The target is a cytotoxin from Sulfobacillus thermosulfidooxidans, possibly a single domain of it: MLIVNDKPIIRSKRFDRMYQRLPAVAQAAIDRAIHLHFCRRIPTRAAPLQTHAGLWELRAGPWRVTFKPMPDGIILRACGPHDRTLARP

The starting binder is an antibody Fv, with VH and VL each numbered sequentially: VH: EVQLVQSGAEVKKPGESLKISCKGSGYSFAYYDIGWVRQMPGKGLEWMGIIYPHRSDIRYSPSFQGQVTISADKSISTAYLQWSSLKASDTAMYYCARMKYPMYGFDFWGQGTLVTVSS VL: DIVMTQSPDSLAVSLGERATINCKSSQSLAAGDGNYYRLAWYQQKPGQPPKLLIYWGSLRASGVPDRFSGSGSGTDFTLTISSLQAEDVAVYYCQQYYGGSATFGQGTKVEIK

A model of the two together, with the target as the first chain:
């Protein structure tokens, strides 16, 4: 069963600020990755971060999204270029 | 079931203040954007602005910036649209609508609040 | 601000025939791909709030019949009703949402010929 709206996606202030500064091509890639992974449940490259317990990365082409799964939602924490995003996830 | 229930119709005079409400139920209200949309009699839809209730982050359409105040009280799952001084040109139907990130469109709409401003 | 322009303003179509509504944005989306970016279509019947039909350019919302489809790219987008039914008489709106700003097209009224 496809569950499109099962858990809320919670945008942090930091995520929104970083997202708004990205070029439009990055924003589109990030939106698509979030849609495919969380809403369509299509296999994507999401993996736990070994350096930060409870945090995950989601690949959006050359871009990354970091997030924290919670019982009642998914907190988006950061996004942008690989190195910058994963330096402070 | 997801529902947005708006406050009842209003008949006001120019210069009066007004605050209309939109109460969400059946979902985690704070984490979904709420947009406000005006429809003047016989006219199309006009986006007025949007609020993210979790942080009270608000964005207004340029046409409505400074003309209305959008707010929310997430503790009672309610969004608000407010005028400090109504004009006859504010006569319209006002809808609230929910949008799920990332940008799935307005998937649930309130029933509308008719505001009539006449002398 | 992004302007959304619909054509035609009104359309008369015989029952069971195809209805086509066009929507053009004043700016290309950053990705240039309206089907995978923030474009939605709505149906509004008299006395009712709008109802979401299509989101992300081509995905049908829950409960929307298969006869409704969305397509397009760049600045040019289309809503198609493959076989018009009596209950499809309504005004149809496109909407672009980008960067926290959302705008609607002016609407297209669809009637039975």

The site spans the target's strand from Ile9 to Arg11, nearby Pro8 and Leu76, and a helical surface that includes Asp16, Tyr19, Asp31, Arg32, Ile34 and His35. Below, binder residues carry a VH or VL label, and target residues have none. All structures and binding effects here are model predictions, so experiments might show something different.

What happens if we mutate VH aspartate 33 to phenylalanine and VH tyrosine 104 to phenylalanine?

Result: A predicted loss. VH Asp33, in CDR-H1, forms a salt bridge with Arg11, whereas phenylalanine only rests against it. In CDR-H3, VH Phe104 still lies along His35 and Cys39 but lacks the hydroxyl that hydrogen-bonded to His35. New polar contacts with Asp6 apparently fail to compensate. Either mutation could be responsible, and the starting design remains the running best.

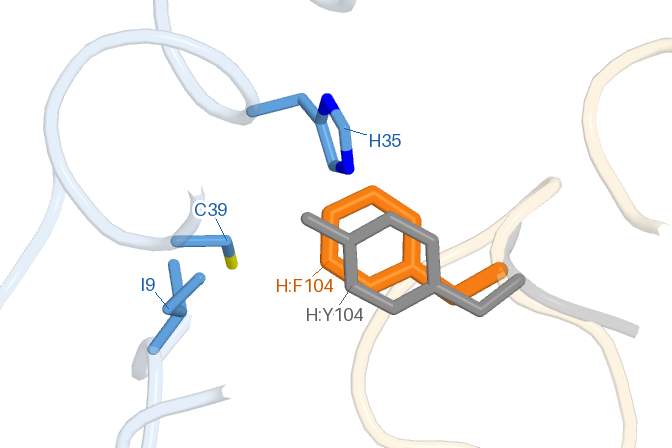
VH tyrosine 104 to phenylalanine, with the old side chain gray, the new one orange, and target Ile9, His35 and Cys39 blue. Only one of the repeated predictions is pictured each time, with dashes for its possible hydrogen bonds; only those that persist from model to model count as bonds in the text.

How does VH tyrosine 52 to arginine fare alongside VL arginine 38 to tryptophan?

Result: Predicted binding is far weaker. In CDR-H2, VH Tyr52 leans on Arg11 and hydrogen-bonds to its backbone. Arginine gives that up, reaching Asp16 but bringing positive charge near Arg11. In CDR-L1, VL Arg38 trades its salt bridge to Asp31 and hydrogen bond to Tyr19 for a tryptophan touching Ala28. The binder also shifts position, and we cannot divide the blame.

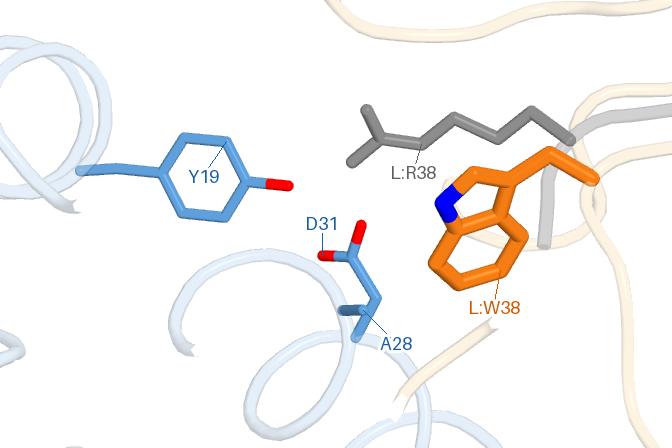
VL arginine 38 to tryptophan, with target Tyr19, Ala28 and Asp31.

What about VL tryptophan 56 to glutamate, in CDR-L2?

Result: The modelled interface deteriorates. Tryptophan spreads across Asp31, Arg32 and His35, while glutamate merely grazes Arg32 and forms no salt bridge. Losing a broad ring surface is the likely cost.

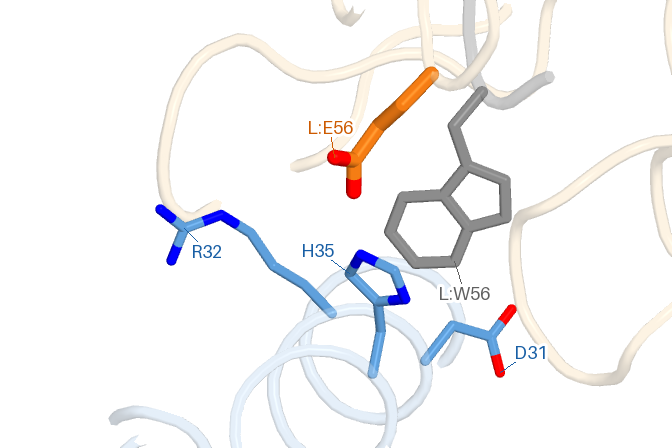
VL tryptophan 56 to glutamate, with target Asp31, Arg32 and His35.

And VL tryptophan 56 to tyrosine?

Result: This mutant comes out ahead in the prediction and becomes the running best. The smaller ring leaves Asp31 and Arg32 but stays against His35, which VL Tyr36 now also reaches. Perhaps a compact aromatic lets its neighbours settle around the histidine.

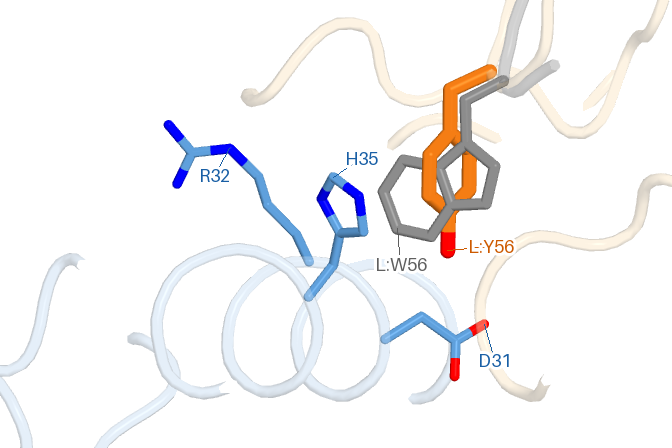
VL tryptophan 56 to tyrosine, with target Asp31, Arg32 and His35.

What does VL leucine 59 to histidine do, further along CDR-L2?

Result: A large predicted loss. Leucine only brushes His35 and Arg40, yet with histidine the model finds no reliable binding arrangement. Such faint contacts do not explain so large an effect.

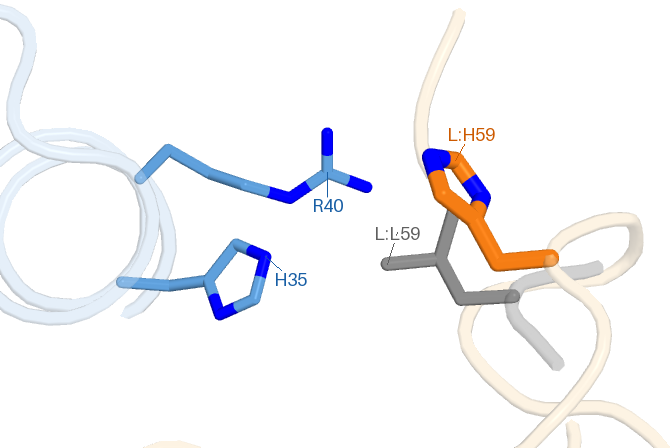
VL leucine 59 to histidine, with target His35 and Arg40.

How does CDR-H1 respond to VH tyrosine 31 to histidine?

Result: The mutation is predicted to diminish binding sharply. Both rings sit against Pro8 and Ile10, although VH Tyr32 now leaves Pro8 and VL Tyr36 leaves His35. A smaller, more polar ring may cover this hydrophobic patch poorly, but the contacts account for little of the drop.

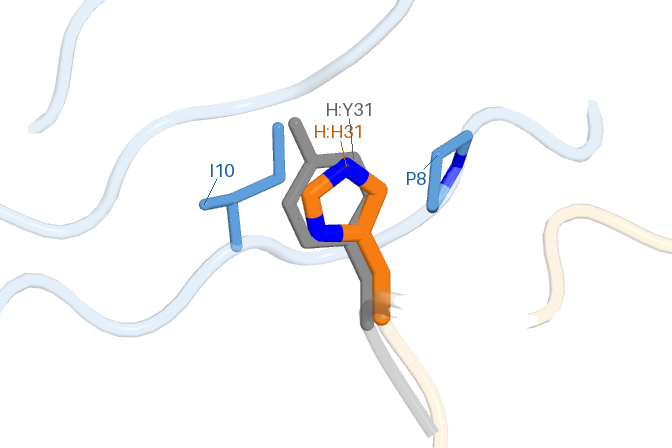
VH tyrosine 31 to histidine, with target Pro8 and Ile10.

What if we combine VH arginine 55 to tyrosine with VH tyrosine 101 to phenylalanine?

Result: The modelled interface improves, and both mutations enter the running best. In CDR-H2, VH Arg55 gives up a salt bridge to Asp16 and a hydrogen bond to the Arg11 backbone. Its replacement lies along Ser12, Lys13 and Asp16, hydrogen-bonding to the aspartate. In CDR-H3, VH Phe101 loses tyrosine's hydrogen bond to Asp31, keeps Arg11 and Leu76, and reaches Phe15 and Tyr19. A nonpolar ring plausibly suits that largely hydrophobic pocket, though neither mutation is tested alone.

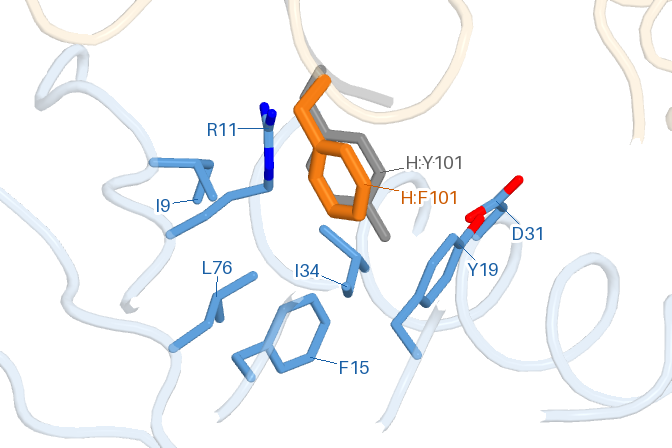
VH tyrosine 101 to phenylalanine, with target residues including Arg11, Phe15, Tyr19, Asp31 and Leu76.

Where does VH tyrosine 104 to tryptophan take us?

Result: Predicted binding is stronger, and this mutant becomes the running best. Tyrosine touches and hydrogen-bonds to His35. Tryptophan instead meets Tyr19 and donates a hydrogen bond to Asp31, while VL Tyr36 picks up a hydrogen bond to His35. The benefit may come from engaging Tyr19 and Asp31 while the histidine keeps a partner.

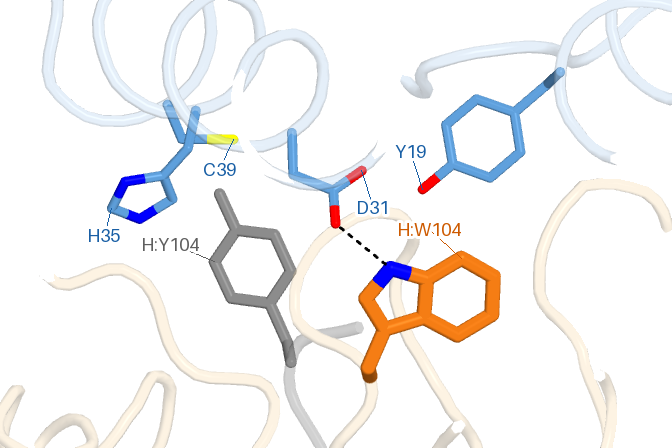
VH tyrosine 104 to tryptophan, with target Tyr19, Asp31, His35 and Cys39.

What is the effect of VL arginine 38 to tyrosine?

Result: The prediction is about level, so arginine stays. It pairs with Asp31 and hydrogen-bonds to Tyr19 and Gln27, whereas tyrosine offers just a hydrogen bond to Asp31. VL Ala30 also leaves Ala24 and Val25. A neutral donor seems sufficient here.

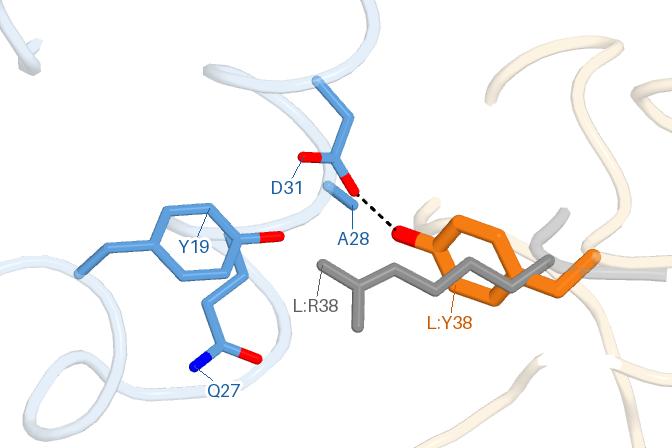
VL arginine 38 to tyrosine, with target Tyr19, Gln27, Ala28 and Asp31.

What follows from VL tyrosine 56 to phenylalanine?

Result: Predicted binding is essentially unchanged, and tyrosine is retained. Phenylalanine holds on to His35 and adds Asp31, while VL Asp33 loses its salt bridge to Arg32. Taken with the glutamate and tryptophan versions, this suggests that a single aromatic ring matters more than a hydroxyl.

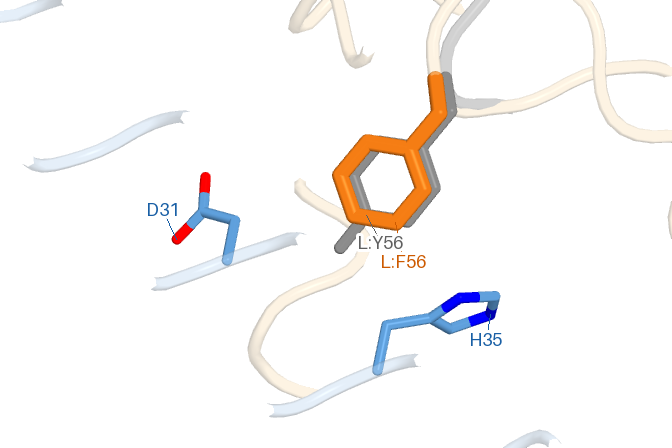
VL tyrosine 56 to phenylalanine, with target Asp31 and His35.

How about VH tryptophan 104 to lysine?

Result: There is no clear predicted gain or loss, so tryptophan stays. Lysine serves the same partners by different chemistry, hydrogen-bonding to Tyr19 and forming a salt bridge with Asp31. That may offset the missing ring and contacts lost elsewhere, such as VH Phe101 with Ile34. Reaching those partners appears to count for more than being aromatic.

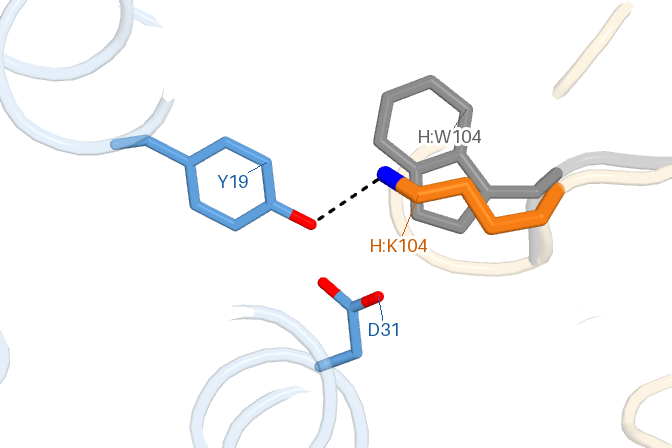
VH tryptophan 104 to lysine, with target Tyr19 and Asp31.

What does CDR-H2 make of VH aspartate 57 to glutamate?

Result: The modelled interface holds about steady, and the running best stands. Aspartate sits near the similarly charged Asp16, while glutamate finds no lasting partner. Any relief from repulsion may be small, or offset by VL Arg38 losing its hydrogen bond to Gln27.

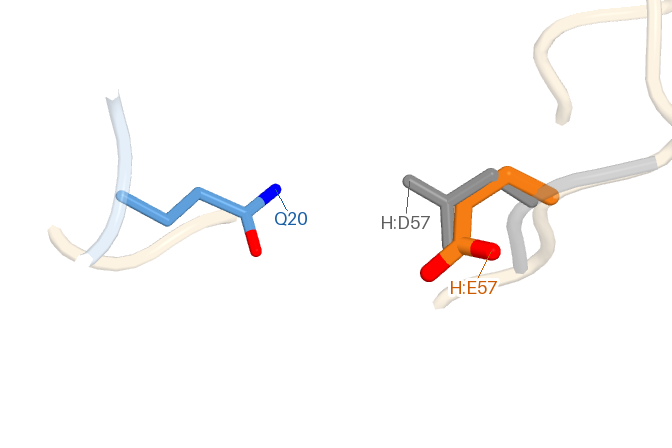
VH aspartate 57 to glutamate, with target Gln20.

What happens with VH tyrosine 52 to arginine on its own?

Result: This mutant falls far behind in the prediction. Arginine preserves tyrosine's contact with Arg11, including the backbone hydrogen bond, and adds a salt bridge to Asp16. However, it sets like charges side by side, while VH Tyr55 loses Asp16 and VH Phe101 loses Tyr19. Repulsion and displaced neighbours probably outweigh the new pairing. The mutation could also explain much of the earlier double mutant's loss, although the background differs.

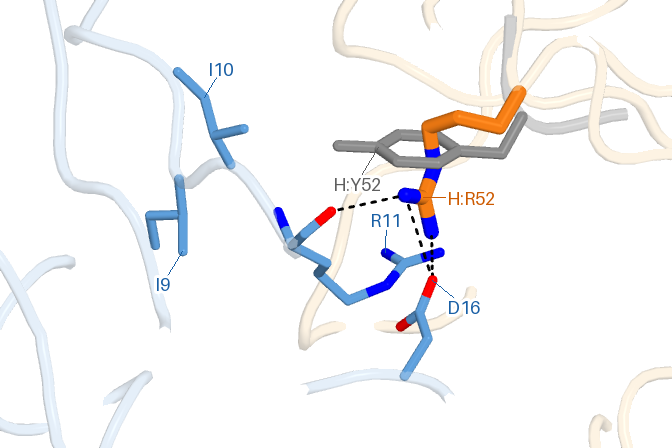
VH tyrosine 52 to arginine, with target Ile9, Ile10, Arg11 and Asp16.

How do VH tyrosine 31 to leucine and VH tyrosine 32 to tryptophan fare together?

Result: Predicted binding is weaker. VH Leu31 still meets Pro8 and Ile10, but VH Trp32 fails to keep tyrosine's contact with Pro8. The salt bridge from VL Asp33 to Arg32 also gives way to a backbone hydrogen bond. Thinner coverage of Pro8 is a plausible cause, with each mutation's share unknown.

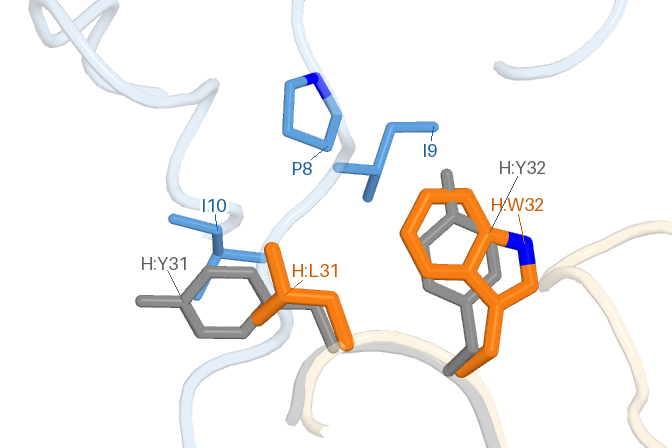
VH tyrosine 31 to leucine and VH tyrosine 32 to tryptophan, with target Pro8, Ile9 and Ile10.

What comes of VH aspartate 33 to glycine?

Result: The modelled interface deteriorates badly. Without a side chain, the salt bridge to Arg11 disappears. The binder shifts, VH Tyr52 loses the Arg11 backbone, and VL Tyr55 no longer rests on His35. The aspartate probably anchors the arrangement, which also fits the loss in the mutant carrying phenylalanine here, though glycine's flexibility may contribute.

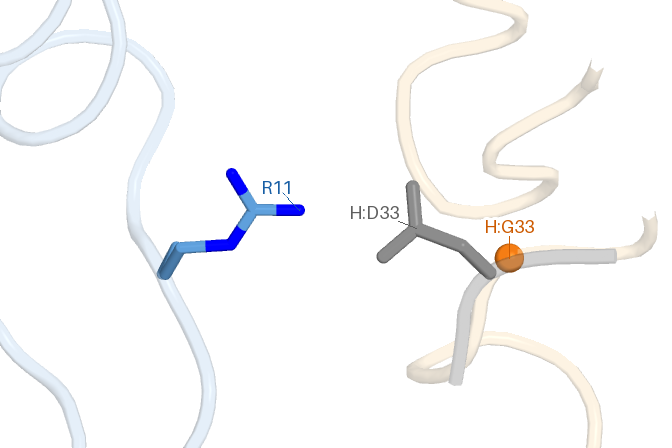
VH aspartate 33 to glycine, with target Arg11.

What if VH tyrosine 31 to isoleucine accompanies VL tyrosine 36 to arginine?

Result: The pair is predicted to diminish binding. VH Ile31 keeps Pro8 and Ile10, though VH Tyr32 slips off Pro8. In CDR-L1, VL Tyr36 lies against Arg32 and His35 and hydrogen-bonds to the latter, whereas arginine makes no stable contact, perhaps because Arg32 repels it. Either mutation, or both, may be responsible.

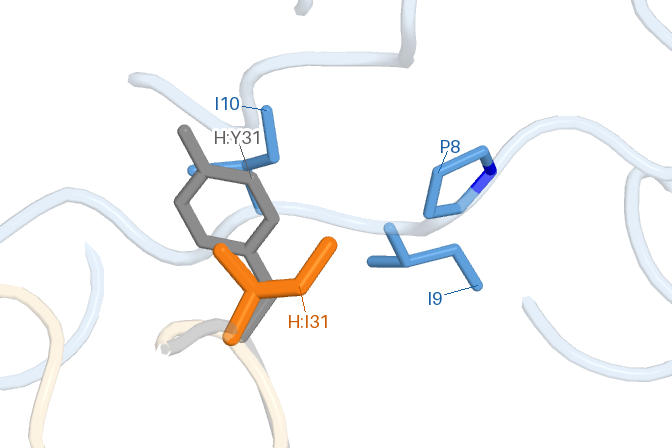
VH tyrosine 31 to isoleucine, with target Pro8, Ile9 and Ile10.

The overall best carries VL tryptophan 56 to tyrosine, VH arginine 55 to tyrosine, VH tyrosine 101 to phenylalanine and VH tyrosine 104 to tryptophan. It comes out far ahead of the start in the prediction, with a confidently modelled interface.

Its sequence is: VH: EVQLVQSGAEVKKPGESLKISCKGSGYSFAYYDIGWVRQMPGKGLEWMGIIYPHYSDIRYSPSFQGQVTISADKSISTAYLQWSSLKASDTAMYYCARMKFPMWGFDFWGQGTLVTVSS VL: DIVMTQSPDSLAVSLGERATINCKSSQSLAAGDGNYYRLAWYQQKPGQPPKLLIYYGSLRASGVPDRFSGSGSGTDFTLTISSLQAEDVAVYYCQQYYGGSATFGQGTKVEIK

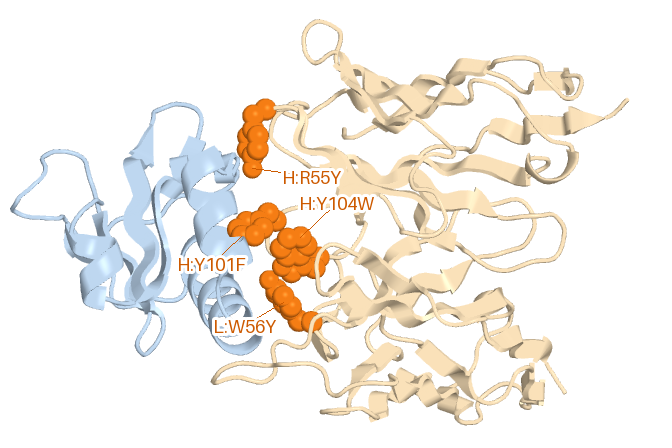
The whole final complex, with the target pale blue, the binder pale orange, and side chains that differ from the start as orange spheres.

So what does this target want? Along its strand, the predictions favor an acidic VH Asp33 and a neutral aromatic VH Tyr52 at Arg11, with VH Tyr31 and VH Tyr32 covering the Pro8 and Ile10 patch. As a pair, they favor VH Tyr55 beside Asp16 and VH Phe101 in the pocket lined by Phe15, Tyr19, Ile34 and Leu76. Asp31 appears to suit hydrogen-bond donors, charged or neutral: tryptophan or lysine at VH 104, and arginine or tyrosine at VL 38. Around His35, the preferred design has a single aromatic ring at VL 56, supported by VL Tyr36.

The predictions argue against removing the acid at VH 33, placing arginine at VH 52 beside Arg11, and putting glutamate at VL 56 or histidine at VH 31 or VL 59. They also suggest judging a new salt bridge by the charges around it and the contacts it displaces.